The target is the CSN8/PSMD8/EIF3K domain-containing protein from Endopterygota.

Target sequence: MAEAMKQTVGSMLKGIERYNPDNLPTLERYVEVQSRENSYDLEANLAVLKLYQFNPLSFNIDITCQILLKALTNLPHTDFILCKCLLYDKQKKSKEI

Starting binder sequence: SLMSEIQQKAKEALRAAQNGAGRSVLLKKMRALIKVAKKSDSKDLRDLAKEAKKIRKKLKKAKKSEMKKVVKKIKNVSMAVLDKVETLNQ

Predicted complex (target, then binder):
Amino acid sequence: MAEAMKQTVGSMLKGIERYNPDNLPTLERYVEVQSRENSYDLEANLAVLKLYQFNPLSFNIDITCQILLKALTNLPHTDFILCKCLLYDKQKKSKEI
Amino acid sequence: SLMSEIQQKAKEALRAAQNGAGRSVLLKKMRALIKVAKKSDSKDLRDLAKEAKKIRKKLKKAKKSEMKKVVKKIKNVSMAVLDKVETLNQ
Repeated sequence: MAEAMKQTVGSMLKGIERYNPDNLPTLERYVEVQSRENSYDLEANLAVLKLYQFNPLSFNIDITCQILLKALTNLPHTDFILCKCLLYDKQKKSKEI
Repeated sequence: SLMSEIQQKAKEALRAAQNGAGRSVLLKKMRALIKVAKKSDSKDLRDLAKEAKKIRKKLKKAKKSEMKKVVKKIKNVSMAVLDKVETLNQ
């Protein structure tokens, strides 16, 4: 299933199309397939997190957790740091007041 | 700075597209974005300016039935610029 989706997902990540929130349902399904089939596609997963950043009302905590867990269980750990940075962007440290 | 101007113009174009601004407003916002982005030292930002210029040309000629698709492209290119600016400013 994950390999069958890879071509479709690849076209969704080309150029500026990667910022199109209409692709979110397909990209989110791809995240779920990665979890079930033990596959890993960081580029697609980061695109989902970027879409949540630009479209906060579309944020999905379950998908986000799956992305973070997959990144944490795959090397190198830099993938997890990248995912975390995208999630914490809107919670700037200036909030300490 | 030039990067702050690029960011501001991209935000304005995105906001206008999201708020359903008319063709005339969108043409002006896109022109302003293209003008500043093409001056960038970043090849990626200059390439996005070229893509924005292509989209602006489509906007000029878009029929009513084509407008939804063109507006979506305006949103997408504006977000691509913002993402690149964020990456460069880190």

All structures and binding outcomes here are computed predictions, and none has been checked by experiment.

Trial 1. With the starting binder as the reference, meaning the best design so far, what do the replacements E51L, N76D and E86I do?

Result: Predicted affinity falls sharply, and no reliable binding arrangement emerges. In the reference, binder Glu51 rests on target Ile16, binder Asn76 lies against target Ile16, Tyr19 and Asn20, and binder Glu86 forms a salt bridge with target Lys50 and a hydrogen bond with target Gln53. Adding charge beside nonpolar groups or removing the salt bridge could be costly, but these effects cannot be separated.

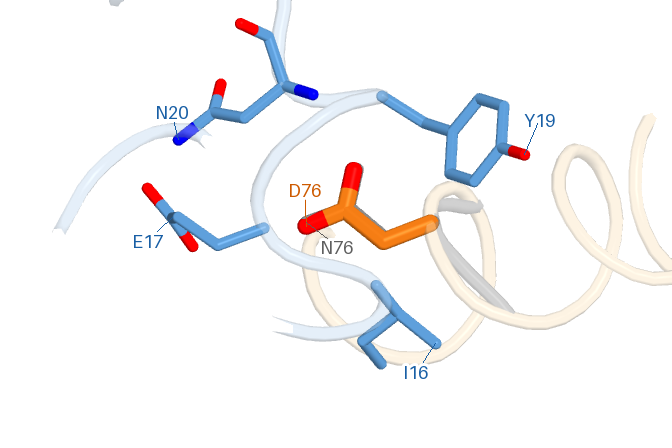
N76D near target Ile16, Glu17, Tyr19 and Asn20, with the variant overlaid on the earlier pose, the old side chain gray, the new one orange and target residues blue. Each close-up shows one of several predicted models, with close polar atoms joined by dashes; only those that persist from model to model count as bonds in the text.

Trial 2. How does A80Y, in the binder's fourth helix, affect the complex?

Result: It is predicted to destabilize the complex severely, and the binder cannot be placed with confidence. Binder Ala80 sits against target Tyr19 in the reference. A site that accommodates a methyl group probably lacks room for an aromatic ring.

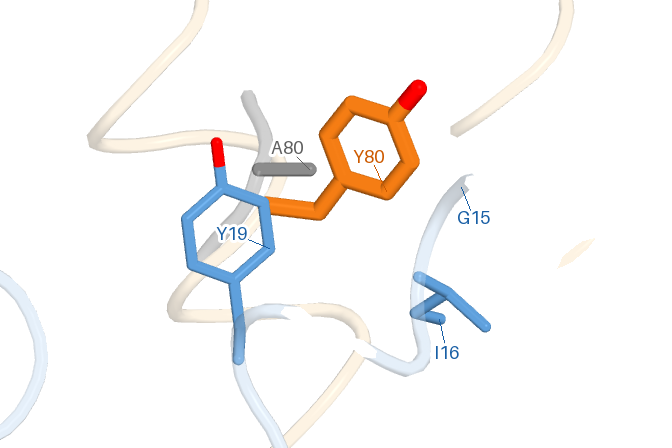
A80Y with target Gly15, Ile16 and Tyr19.

Trial 3. What follows from K75Q, N76L and L82M, all in the fourth helix?

Result: Predicted binding is stronger, and this design becomes the reference. Binder Leu76 keeps the asparagine's contacts with target Ile16, Tyr19 and Asn20 and also reaches Glu17, while binder Lys72 gains a hydrogen bond to target Asn20. Binder Met82 meets target Phe54 as leucine did, and position 75 has no lasting contact before or after. Better nonpolar packing at 76 is a plausible cause, although no replacement is tested alone.

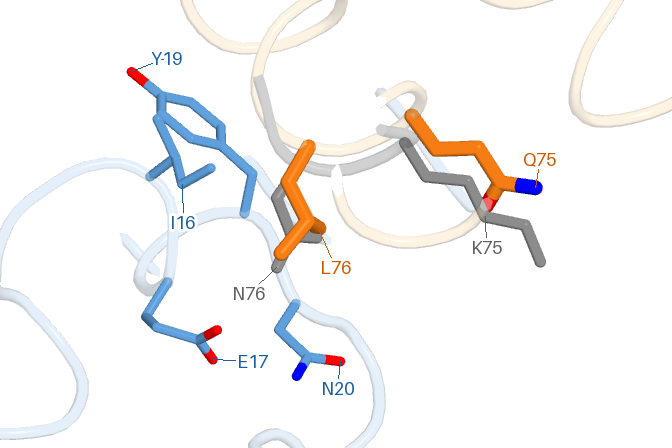
N76L and K75Q with target Ile16, Glu17, Tyr19 and Asn20.

Trial 4. How do R15V, M79F and E86L compare with this reference?

Result: Predicted binding is much weaker. Binder Leu86 touches target Phe54 but gives up the glutamate's salt bridges to target Lys50 and Lys93 and its hydrogen bond to Gln53. Binder Phe79 contacts target Tyr19 and Phe54 as methionine did, binder Leu76 loses target Glu17, and position 15 still has no stable partner. The lost polar contacts or the rigid ring at 79 may be responsible.

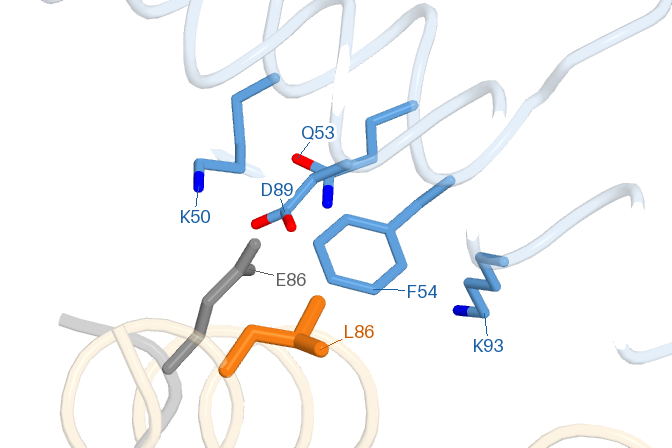
E86L with target Lys50, Gln53, Phe54, Asp89 and Lys93.

Trial 5. What is the effect of Q18R, in the binder's first helix?

Result: Predicted affinity rises, and Q18R joins the reference. Binder Gln18 has no lasting contact with the target, whereas Arg18 hydrogen-bonds to target Asn55 and the backbone of Phe54. Arginine is longer and richer in hydrogen-bond donors, so it probably spans a gap that glutamine cannot.

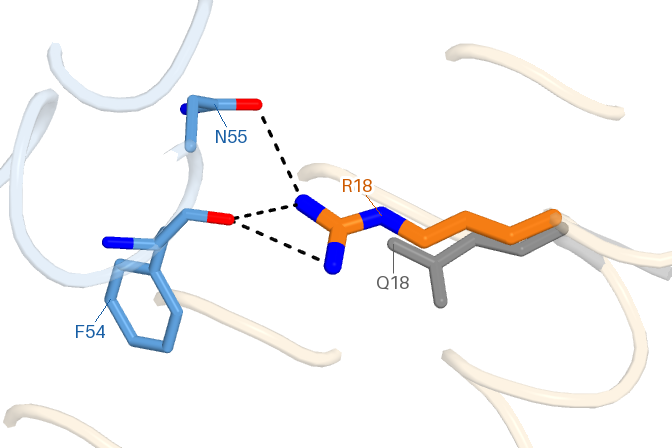
Q18R with target Phe54 and Asn55.

Trial 6. What happens with L76Q, M82E and D83E?

Result: Together they are predicted to destabilize the complex greatly. Binder Gln76 lacks leucine's contact with target Glu17, and binder Lys72 loses its hydrogen bond to target Asn20. Binder Glu83 still hydrogen-bonds to target Tyr19 but drops the aspartate's salt bridge to Lys50. New salt bridges, from binder Glu82 to target Lys93 and binder Lys73 to target Glu17, apparently fail to compensate.

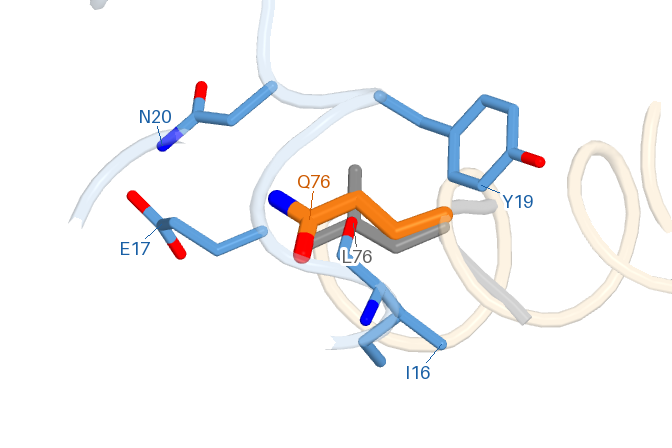
L76Q with target Ile16, Glu17, Tyr19 and Asn20.

Trial 7. How does the binder fare with V77L, M82H and D83S?

Result: Its predicted affinity falls steeply. Binder Leu77 only grazes target Ile16, and binder His82 only grazes target Phe54, where valine and methionine make fuller contact. Binder Ser83 hydrogen-bonds to target Tyr19 and Lys50 and touches Phe54, but being neutral cannot keep the salt bridge. Looser packing and the lost charge pair may both contribute.

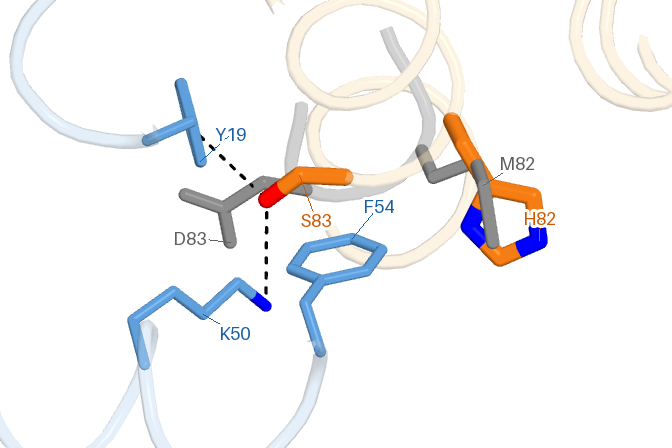
D83S and M82H with target Tyr19, Lys50 and Phe54.

Trial 8. What does M79R do by itself?

Result: Predicted binding is far weaker. Binder Arg79 still lies against target Tyr19 and Phe54, and binder Asp83 gains contact with the latter. However, binder Met82 loses target Phe54, and binder Arg18 loses its hydrogen bonds to target Phe54 and Asn55. A bulky charged group probably fits these rings less well than methionine and disturbs its neighbors.

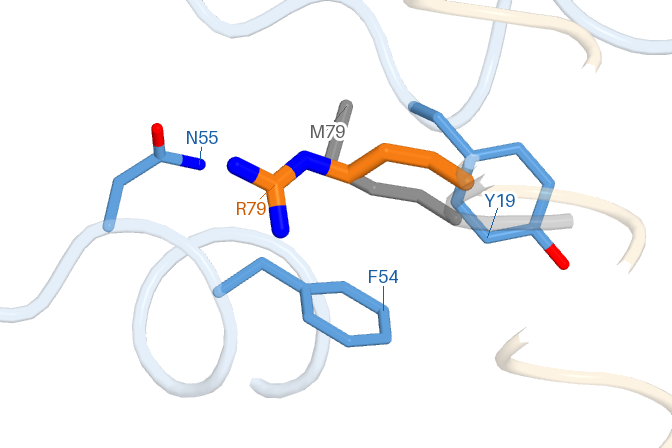
M79R with target Tyr19, Phe54 and Asn55.

Trial 9. What comes of combining R18S, A80V and D83S?

Result: There is a large fall in predicted affinity, and the binder sits differently. Binder Ser18 makes none of arginine's hydrogen bonds, and binder Val80 touches target Phe54 as well as Tyr19. Binder Ser83 exchanges the aspartate's links to target Tyr19 and Lys50 for a hydrogen bond to the Phe54 backbone. Shortening polar anchors while enlarging position 80 may undermine the original arrangement.

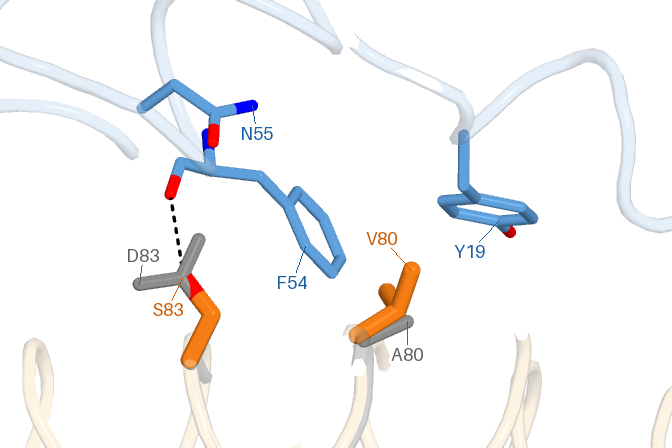
D83S and A80V with target Tyr19, Phe54 and Asn55, the old binder overlaid on the new pose.

Trial 10. Does I55M, in the binder's third helix, change predicted binding?

Result: Predicted binding is about the same, so the reference stands. Isoleucine and methionine both merely brush target Ile16, which suggests that this position is peripheral. A salt bridge appears between binder Lys73 and target Glu17 without evident benefit.

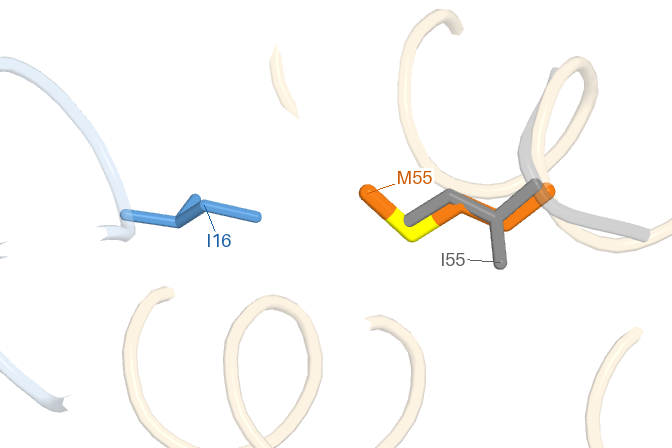
I55M with target Ile16.

Trial 11. How does L76Y compare with the reference?

Result: Predicted affinity is essentially unchanged, and leucine stays. Binder Tyr76 covers the same target residues, Ile16, Glu17, Tyr19 and Asn20. It gains a hydrogen bond to target Asn20 as binder Lys72 loses its own, and binder Lys73 pairs with target Glu17. With packing preserved, the polar changes may roughly cancel.

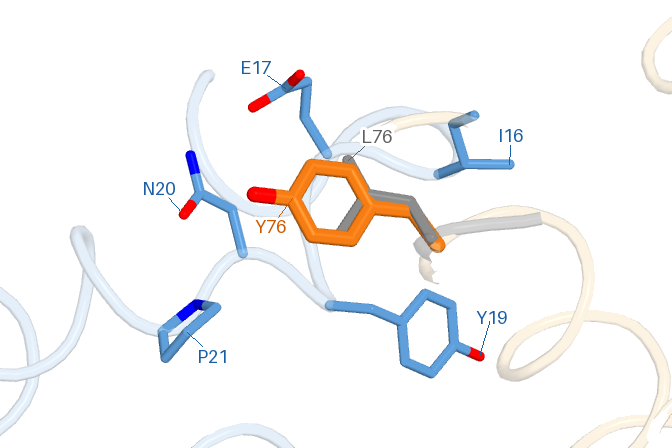
L76Y with target Ile16, Glu17, Tyr19, Asn20 and Pro21.

Trial 12. What is the effect of shortening a binder acid through E86D?

Result: Predicted binding holds about level, and the replacement is not kept. Binder Glu86 pairs with target Lys50 but lies near the like charge of target Asp89. Binder Asp86 leaves both and pairs with target Lys93, so one salt bridge seems to substitute for another.

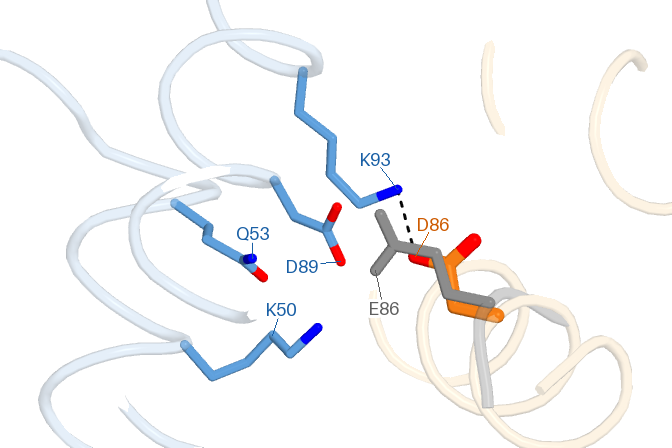
E86D with target Lys50, Gln53, Asp89 and Lys93.

Trial 13. What do M79V, A80V and E86H do together?

Result: They are predicted to destabilize the complex markedly, and the binding arrangement changes. Binder Val79 loses methionine's hold on target Tyr19 and Phe54, which binder Val80 now both touches. Binder His86 finds no stable partner in place of target Lys50. Valine may be too short at 79, though the other replacements could matter as much.

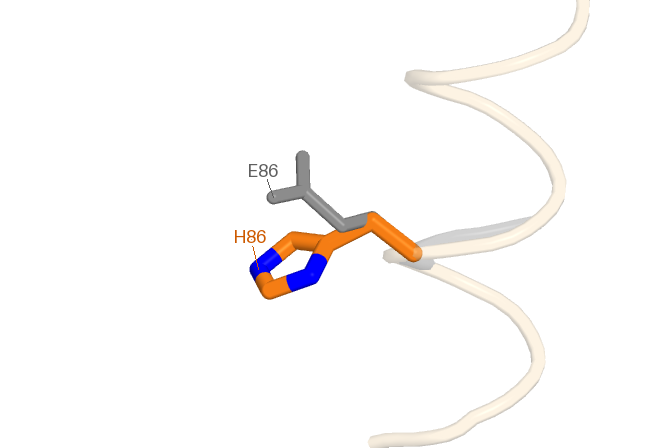
E86H with the old binder overlaid on the new pose and no target residue within drawing range.

Trial 14. What happens with R18Y, K72N and E86Y?

Result: Predicted binding is much weaker, and the model offers no dependable placement. In the reference, binder Arg18 bonds to target Phe54 and Asn55, binder Lys72 to target Asn20 and Asp22, and binder Glu86 to target Lys50. Removing these charged side chains together probably strips away polar support, but their shares are unknown.

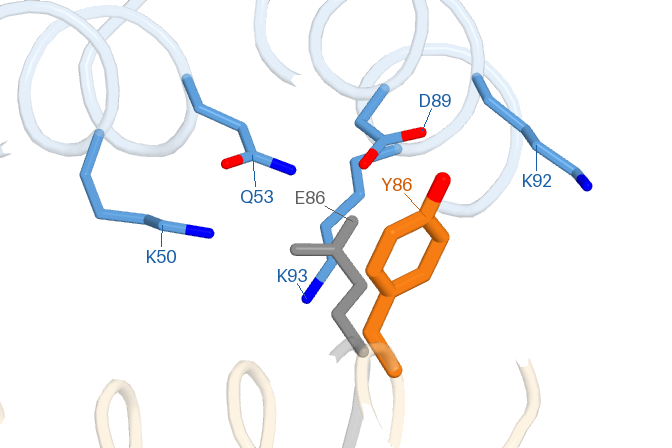
E86Y with target Lys50, Gln53, Asp89, Lys92 and Lys93.

Trial 15. How do K11E, E51D and M79Q affect the design?

Result: Predicted affinity falls a long way, and the binder adopts another pose. Binder Asp51 keeps the contact with target Ile16, and position 11 has no lasting contact either way. Binder Gln79 no longer engages target Tyr19 and Phe54. A polar amide may be a poor substitute for methionine there, although this trial does not isolate it.

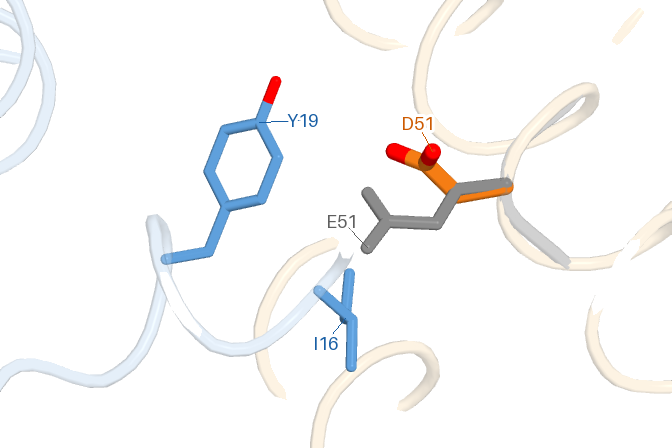
E51D with target Ile16 and Tyr19, the old binder overlaid on the new pose.

Trial 16. What follows from K11Q, L76I and M82L?

Result: Predicted binding is weaker. Binder Ile76 misses target Glu17, and binder Lys72 loses its hydrogen bond to target Asn20. Target Ile16 loses binder Glu51 and Val77 while gaining Ala80. Binder Leu82 retains target Phe54, and position 11 remains unengaged. Isoleucine branches closer to the backbone than leucine, which may shift the packing, but the accompanying replacements leave this uncertain.

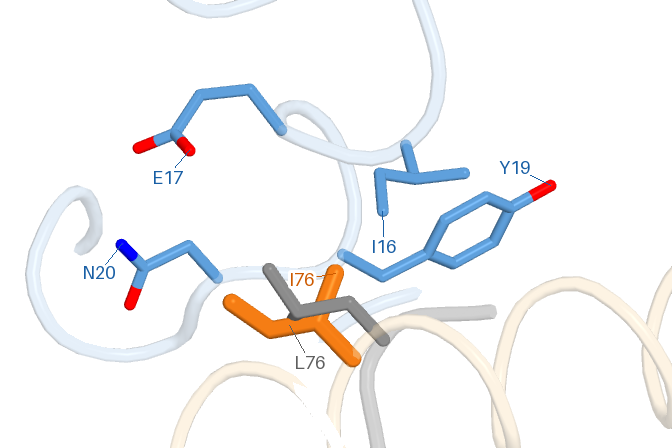
L76I with target Ile16, Glu17, Tyr19 and Asn20.

Trial 17. What does L48F, in the binder's third helix, do?

Result: Predicted affinity hardly moves, and the reference is retained. Binder Phe48 rests against target Ile16, which Leu48 only skims. The contacts do not explain why the closer fit brings no gain.

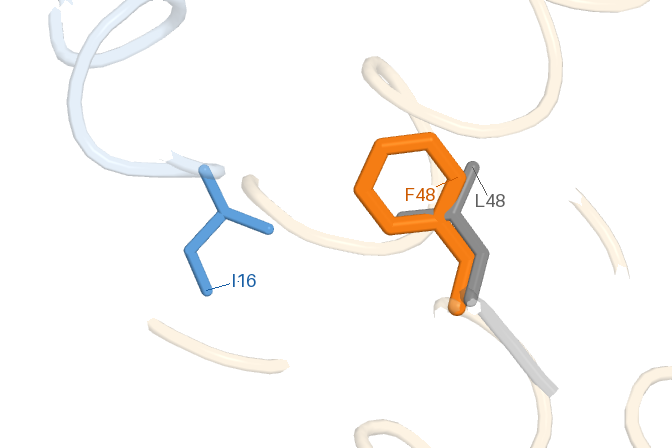
L48F with target Ile16.

Trial 18. How does the binder fare with E51Y, I55L and M79E?

Result: The set is predicted to destabilize the complex severely, leaving no trustworthy pose. In the reference, binder Glu51 contacts target Ile16, binder Ile55 skims it, and binder Met79 lies on target Tyr19 and Phe54. A carboxylate against those rings is a likely liability, and tyrosine at 51 might add crowding.

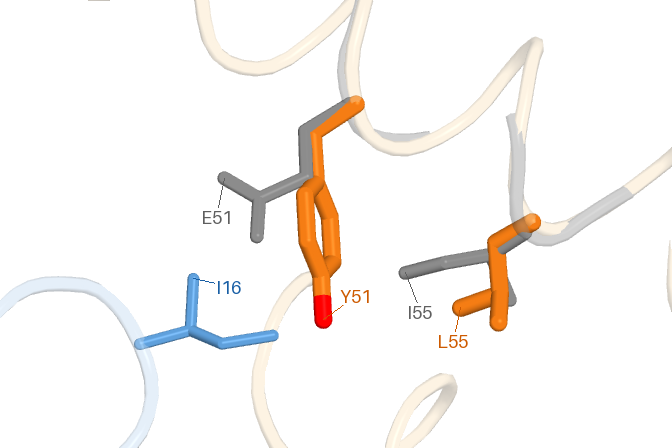
E51Y and I55L with target Ile16, the variant overlaid on the earlier pose.

The best design overall comes from trial 5 and carries Q18R, K75Q, N76L and L82M. Its predicted binding is far stronger than the starting binder's, and its interface is modeled with confidence.

Final binder sequence: SLMSEIQQKAKEALRAARNGAGRSVLLKKMRALIKVAKKSDSKDLRDLAKEAKKIRKKLKKAKKSEMKKVVKKIQLVSMAVMDKVETLNQ

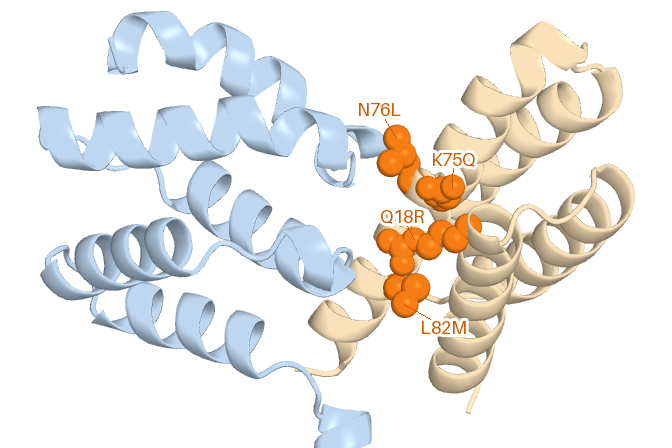
The whole final complex, with the target pale blue, the binder pale orange and side chains that differ from the start as orange spheres.

The predictions favor a binder whose fourth helix lays nonpolar side chains across target Ile16, Tyr19 and Phe54. That means leucine or tyrosine at 76, both of which also reach target Glu17, flexible methionine at 79 and small alanine at 80. Binder Val77, Met82 and the third helix's Glu51 complete the packing, though none is tested alone.

Around this patch, the predictions favor polar groups that reach their partners: binder Arg18 for target Asn55 and the Phe54 backbone, binder Lys72 for target Asn20 and Asp22, binder Asp83 for target Tyr19 and Lys50, and either acid at 86 for a target lysine. Of these, only the benefit of Arg18 is isolated.

The clearest things to avoid are tyrosine's bulk at 80 and arginine at 79. Combined replacements also argue, less directly, against other substitutes for Met79, aspartate, glutamine or isoleucine at 76, and removing the charged side chains around the patch.